Researcher: The binder covers a patch of strands, loops and a helix on a bacterial Protein NO VEIN C-terminal domain-containing protein.

The target is: MSHSQPIREGQIVAGAQFNEPMRVETVASNGLDSWVVGLVGTQSEKFCRVTLTSRDLAALLELEHETSRGCQVYDVHEKNLGYDVTSLDLNSGELRLIEIKGIGEVTGTVLLTPNERRVAQDRRDCYWLYVVTDCKSQPKLQDHIKDPARFPWHEACLPRRFSVRRRQVKKVGHYYLSVDALTQPM

The starting minibinder, of 89 residues, is: MSKKIIKKLFKFASKAPKLTLQEAFIIIMAASSGKNSSGVNRILKESKKLSKKQQKKLALKVLKREKKSFSSVSKKQLKKFKKKIRKAK

Modeller: That surface offers the target's Y74, Y83, L95 and L97, with its charged D122 and R123 alongside. All the structures and outcomes here come from a structural model, so they are plausible but untested by measurement.

Researcher: In the binder's first helix, I5 rests against target G93. Its loop residue A16 grazes target R123, and K45 in the third helix hydrogen-bonds to target N19. What does I5M+A16T+K45S do?

Modeller: It brings a large predicted loss, and the model cannot place the binder reliably. No single substitution can be blamed, so the start remains our reference, the best design so far.

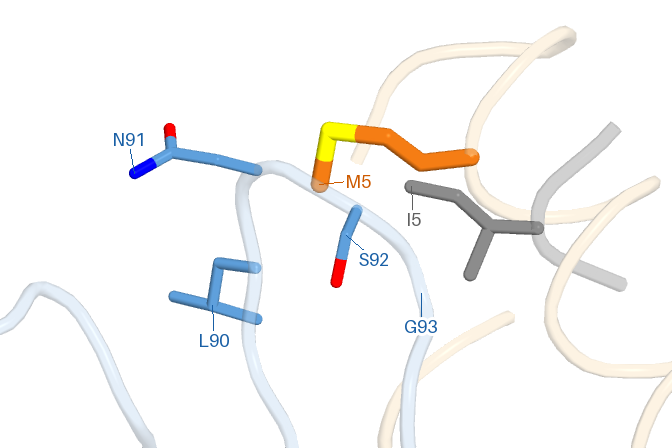
I5M beside target L90, N91, S92 and G93, with the old side chain gray, the new one orange and target residues blue. In every panel, a dashed line is a polar contact in that particular model; a bond that most other predictions lack is treated as absent in the text.

Researcher: And I27L+V40Y+N41M+K45L? Binder I27 brushes target L95, V40 and N41 touch target Y74, and N41 and K45 hydrogen-bond to the target's V73 backbone and N19, respectively.

Modeller: Predicted affinity falls sharply, with no dependable complex. Methionine and leucine cannot make those side-chain hydrogen bonds, and the added tyrosine may crowd target Y74.

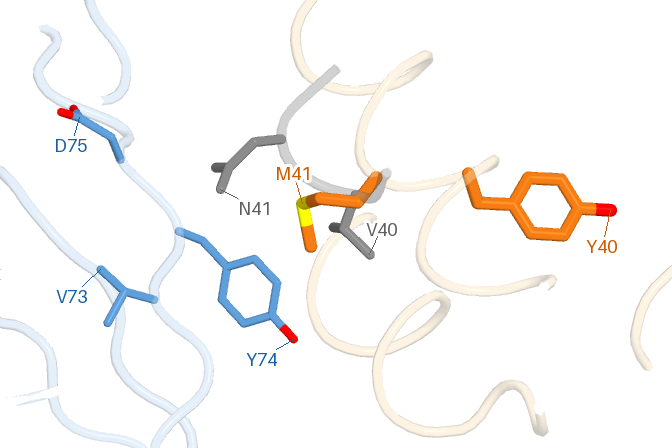
N41M and V40Y, overlaid on the earlier pose, near target V73, Y74 and D75.

Researcher: What about Q22F+I26L+K35T? In the second helix, Q22 meets target V76 and I26 meets target Y74 and T86, while loop residue K35 skims target Q72.

Modeller: That is predicted to be deleterious. F22 spreads over target Y74, V76, K79 and T86, L26 reaches target L95, and T35 bonds to target Q72 through its backbone. However, binder T20 and N41 lose hydrogen bonds, which the extra packing apparently fails to repay.

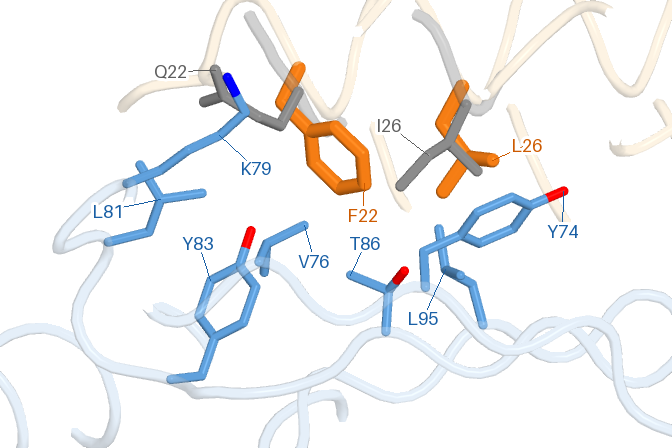
Q22F and I26L among target Y74, V76, K79, T86 and L95.

Researcher: Take F12S+A16L+E23D. Binder F12 lies against target L95, L97 and C126, and A16 is near target R123. E23 touches target L97, hydrogen-bonds to target Y83 and forms a salt bridge with that arginine.

Modeller: The predicted loss is severe, and the binder finds no convincing position. Serine probably leaves the hydrophobic patch uncovered, while the shorter aspartate may not reach both polar partners.

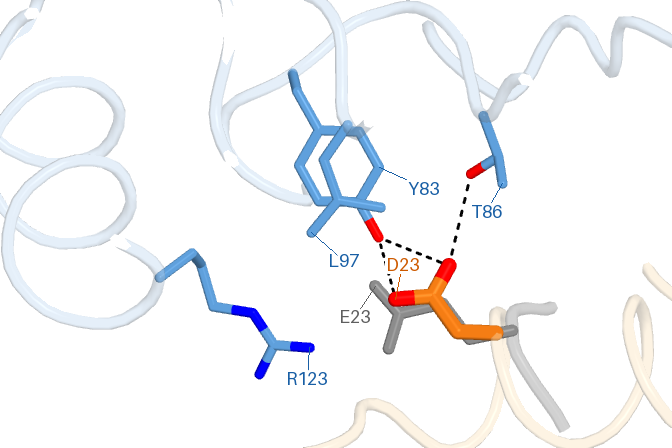
E23D near target Y83, L97 and R123.

Researcher: How does I26Q+N41Q+K45D fare? Binder I26 and N41 both touch target Y74, with N41 also bonded to the target's V73 backbone and K45 to its N19.

Modeller: It gives a predicted gain and becomes the reference. Q26 stays against target Y74 while hydrogen-bonding to the target's T86 and Q72 backbone. Q41 keeps only the tyrosine contact, and D45 has no lasting partner. Satisfying polar groups on the strands may be what helps, though the substitutions are not separated.

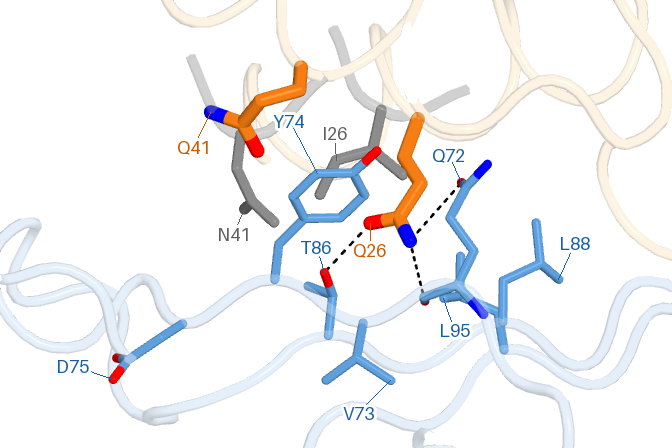
I26Q and N41Q beside target Q72, V73, Y74 and T86.

Researcher: From there, what of L9A+F12M+L19Q+L44F? Binder L9 and F12 cover target L88, L95, L97 and C126 between them, L19 grazes target R123, and L44 leans on target Y74.

Modeller: Predicted affinity drops steeply, and the docking becomes uncertain. Shrinking L9 and removing the F12 ring plausibly weakens the first helix's hydrophobic face.

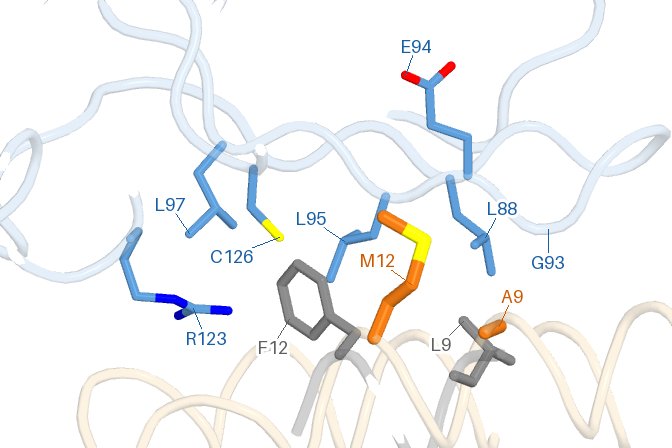
F12M and L9A facing target L88, L95, L97 and C126.

Researcher: Consider A16E+Q26I+S37R+Q41G. Binder A16 lies near target R123, Q26 bonds to target Q72 and T86, and S37 and Q41 both contact target Y74.

Modeller: That comes out as a predicted loss. E16 forms a salt bridge with target R123, and R37 bonds to the target's C71 backbone. But I26 cannot keep glutamine's hydrogen bonds, G41 leaves the tyrosine, and the binder shifts, losing first-helix contacts with target G93 and L97. Those costs seem to outweigh the new bonds.

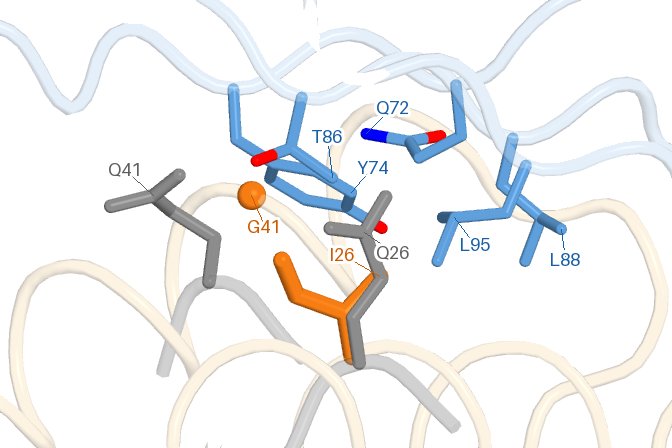
Q26I and Q41G near target Q72, Y74 and T86.

Researcher: And A16P+L19V+Q26M+S37Q? Binder A16 and L19 only skim target R123, whereas Q26 and S37 both engage target Q72 and Y74.

Modeller: It is predicted to be strongly deleterious, leaving no trustworthy arrangement. Methionine gives up the polar amide at 26, and proline could distort the binder's loop.

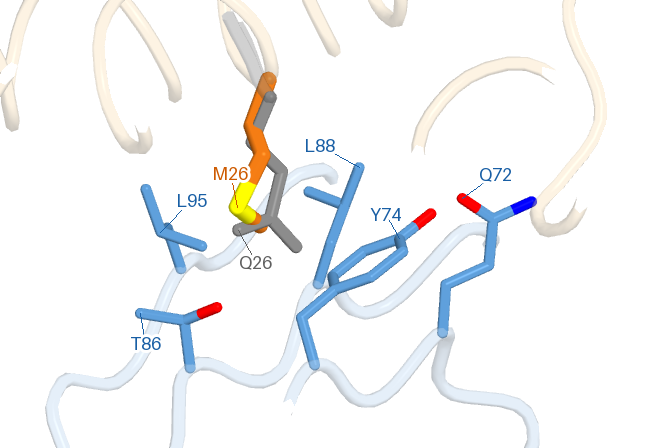
Q26M beside target Q72, Y74 and T86.

Researcher: What happens with K8I+P17M+I27E+N36S? The old residues touch target G93, D122, L95 and, faintly, Q72, in that order.

Modeller: A large predicted loss follows, with the complex unresolved. Glutamate would put a charge against the target's leucine, and removing proline may loosen the loop.

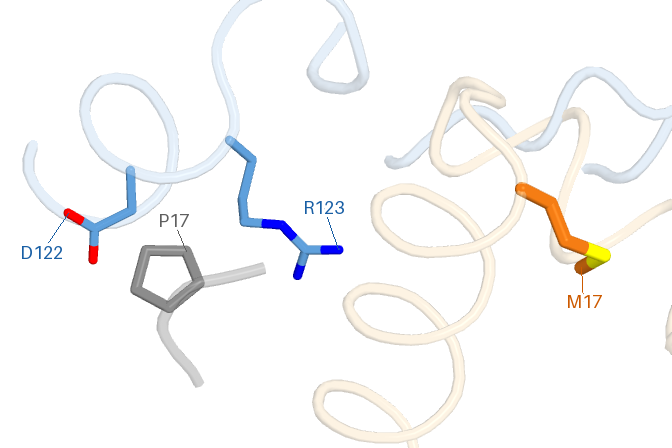
P17M, overlaid on the earlier pose, near target D122 and R123.

Researcher: Suppose we make I5S+S37G+K48S. Binder I5 sits on the target's loop from N91 to G93, S37 contacts target Q72 and Y74, and K48 has no regular partner.

Modeller: Predicted affinity falls. S48 gains a hydrogen bond to target K79, but S5 hardly reaches the loop and G37 loses its contacts. The binder moves, and F12 leaves target L97 and C126, suggesting that the smaller residues brace it less well.

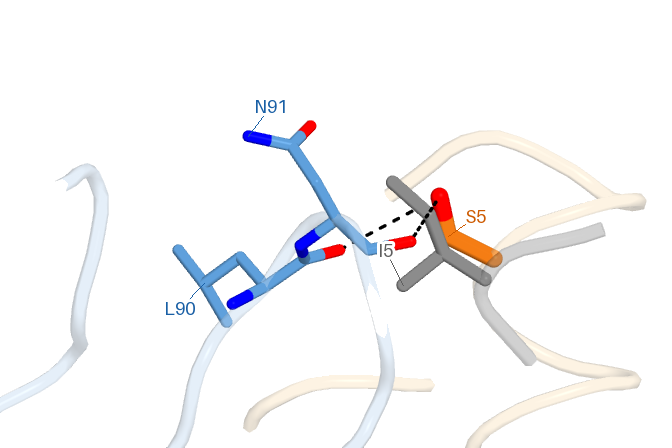
I5S near target L90 and N91, with the old binder overlaid on the new pose.

Researcher: What about F12Y+Q26H+V40M+D45E? Binder F12 covers target L95, L97 and C126, Q26 bonds to target Q72 and T86, V40 touches target Y74, and D45 is free.

Modeller: This variant is predicted to be beneficial and takes over as the reference. In a shifted pose, Y12 leaves the leucines, keeps target C126 and hydrogen-bonds to target R123. H26 retains glutamine's bonding partners and nestles among target Q72, V73, Y74, T86 and L88. M40 and E45 make little contact, so the rings that combine packing with hydrogen bonding are the likelier contributors.

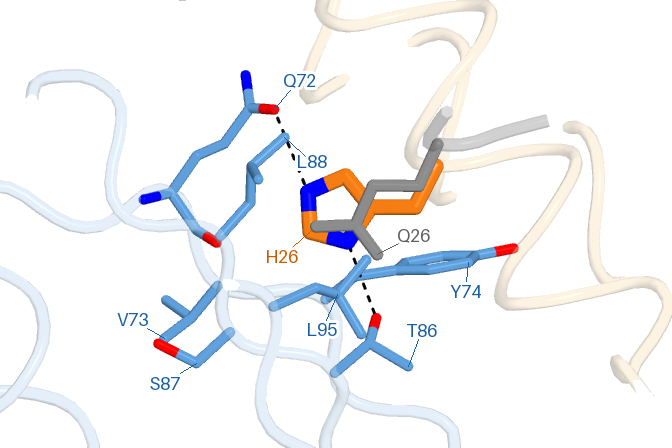
Q26H among target Q72, V73, Y74, T86 and L88.

Researcher: Against that reference, how is K18E+L19N+A30G+E45A? Binder K18 forms a salt bridge with target D122 but also lies near the positive target R118. L19, A30 and E45 make only glancing contacts.

Modeller: The result is a predicted loss. E18 loses the bridge and merely brushes target R123, while binder K8 and P17 lose hydrogen bonds. Pairing with the aspartate may matter more than escaping the arginine, though glycine could also weaken the second helix.

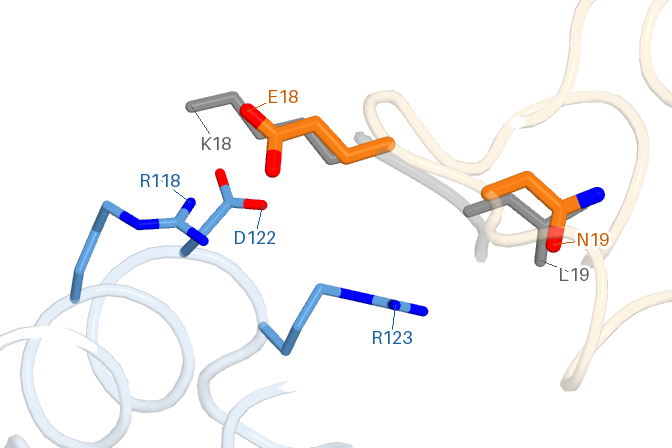
K18E and L19N near target R118, D122 and R123.

Researcher: And I5Q+S37Q+I43E? Binder I5 touches target N91 and S92, while S37 and I43 have no persistent target contact here.

Modeller: Predicted affinity falls a long way. Q5 bonds to the target's L90 and N91 backbone, and H26 loses a bond to target Q72. These modest changes don't explain so large a drop; perhaps E43 disturbs the binder's own fold.

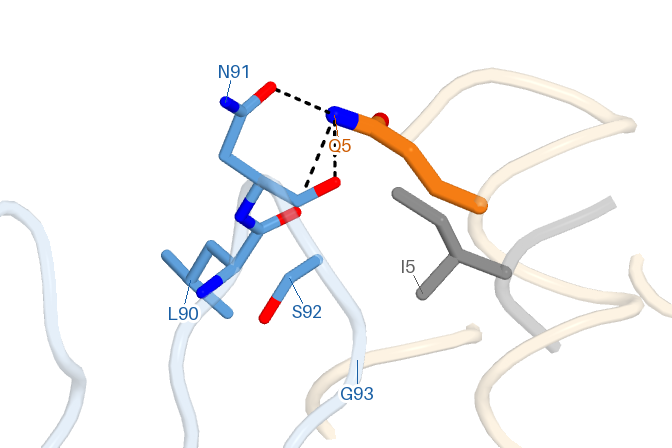
I5Q beside target L90, N91 and S92.

Researcher: Take Y12L+P17R+L19F+Q22K. Binder Y12 and the P17 backbone bond to target R123, which L19 grazes. Q22 bonds to target Y74 and touches target V76, K79 and L81.

Modeller: That is predicted to be very deleterious, and no binding mode is credible. Leucine lacks the tyrosine hydroxyl, and the new positive charges may be repelled by target R123 and K79.

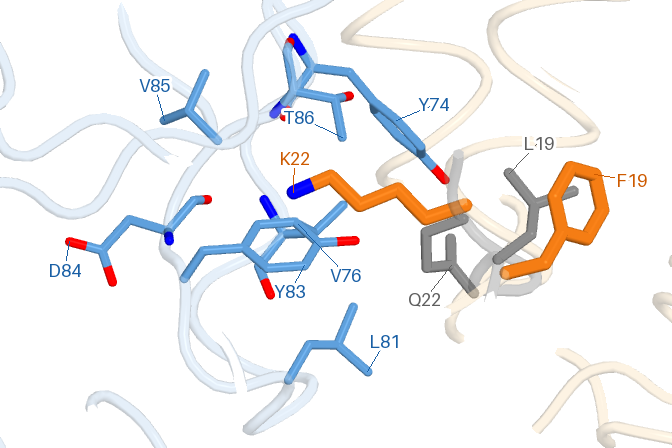
Q22K and L19F, overlaid on the earlier pose, near target Y74, V76, L81 and Y83.

Researcher: What does I5L+Q22E+F25L+Q55R do? Binder I5 rests on target N91 and S92, and Q22 bonds to target Y74. F25 and Q55 skim that tyrosine, with Q55 also near target K79.

Modeller: It is predicted to be neutral, so the reference stands. L5 keeps isoleucine's contacts, and E22 keeps the packing without the hydrogen bond. L25 loses touch, and R55 puts a like charge near target K79. Similar shapes at 5 and 22 seem tolerated, although opposing effects could cancel.

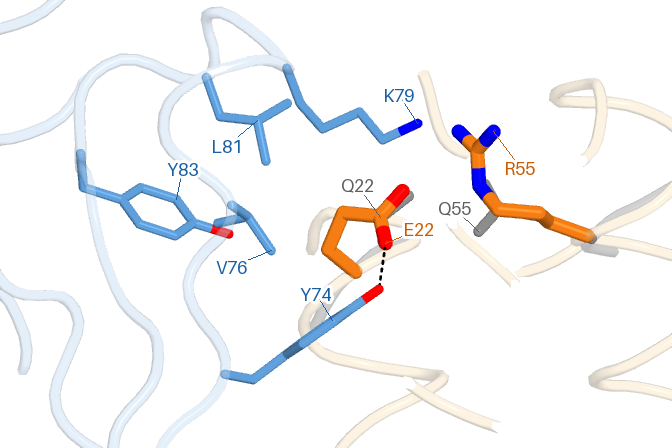
Q22E and Q55R around target Y74, V76, K79 and L81.

Researcher: How about L9I+Y12N+E45D? Binder L9 meets target L88 and G93, Y12 engages target R123 and C126, and E45 brushes target A16, Y74 and D75.

Modeller: There is a heavy predicted loss. I9 keeps only target L88, D45 loses contact, and N12 bonds to the target's G93 backbone in place of tyrosine's partners. Every variant without an aromatic ring at 12 fares much worse, suggesting that the ring matters, though it never changes alone.

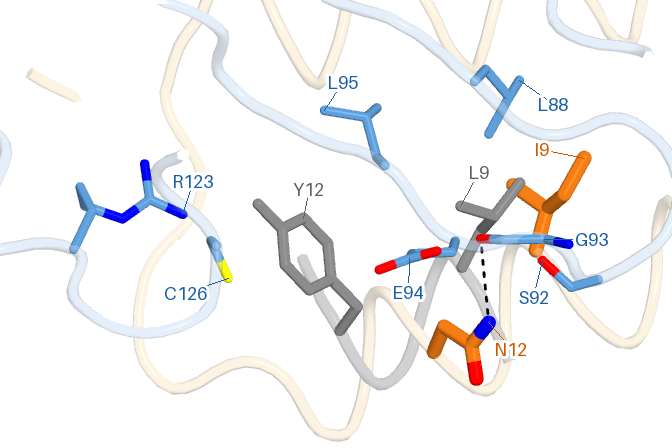
Y12N and L9I near target L88, G93, R123 and C126.

Researcher: And P17Q+L44Y+E45R+L50I? The binder's P17 backbone bonds to target R123, L44 both touches and backbone-bonds to target Y74, E45 skims that tyrosine, and L50 grazes target K79.

Modeller: Predicted affinity plunges, and the model settles on no reliable placement. The loop may need proline's rigidity, or a ring at 44 may crowd target Y74.

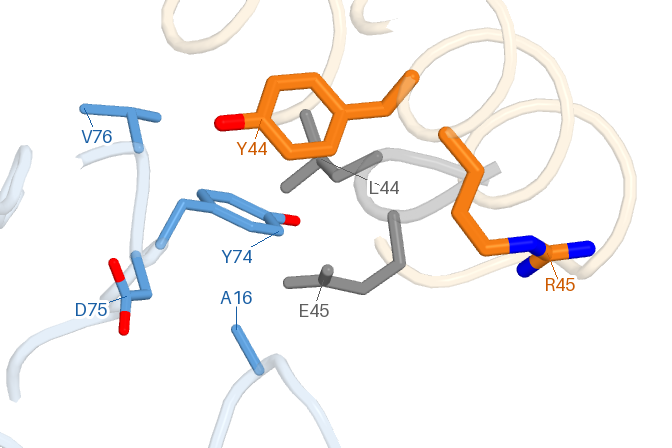
L44Y and E45R, near target A16, Y74, D75 and V76.

Researcher: Which design is best overall?

Modeller: The reference carrying F12Y+I26H+V40M+N41Q+K45E relative to the start. It shows a large predicted gain over that design, and its interface is modelled with confidence.

Its sequence is: MSKKIIKKLFKYASKAPKLTLQEAFHIIMAASSGKNSSGMQRILEESKKLSKKQQKKLALKVLKREKKSFSSVSKKQLKKFKKKIRKAK

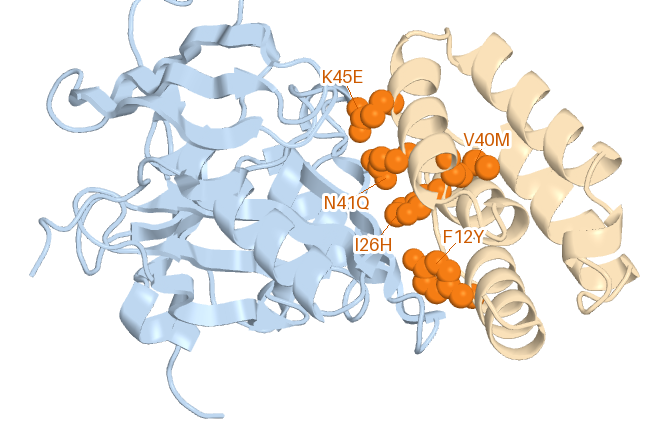
The final complex, with the target pale blue, the binder pale orange and side chains that differ from the start as orange spheres.

Researcher: So what does this target want from a binder?

Modeller: The predictions favor an aromatic residue at binder position 12, with tyrosine able to bond to target R123, and a polar residue at 26, such as histidine, that packs against the strands while bonding to target Q72 and T86. The best design supports these with aliphatic side chains at 5, 9, 27 and 44, proline at 17, and glutamine at 22 and 41. Its K18 and E23 pair with target D122 and R123, respectively.

The predictions argue against small or polar residues at 5, losing the ring at 12, purely hydrophobic residues at 26, added bulk at 44 and a charge facing target L95. Because the substitutions come in groups, each of these preferences is an inference.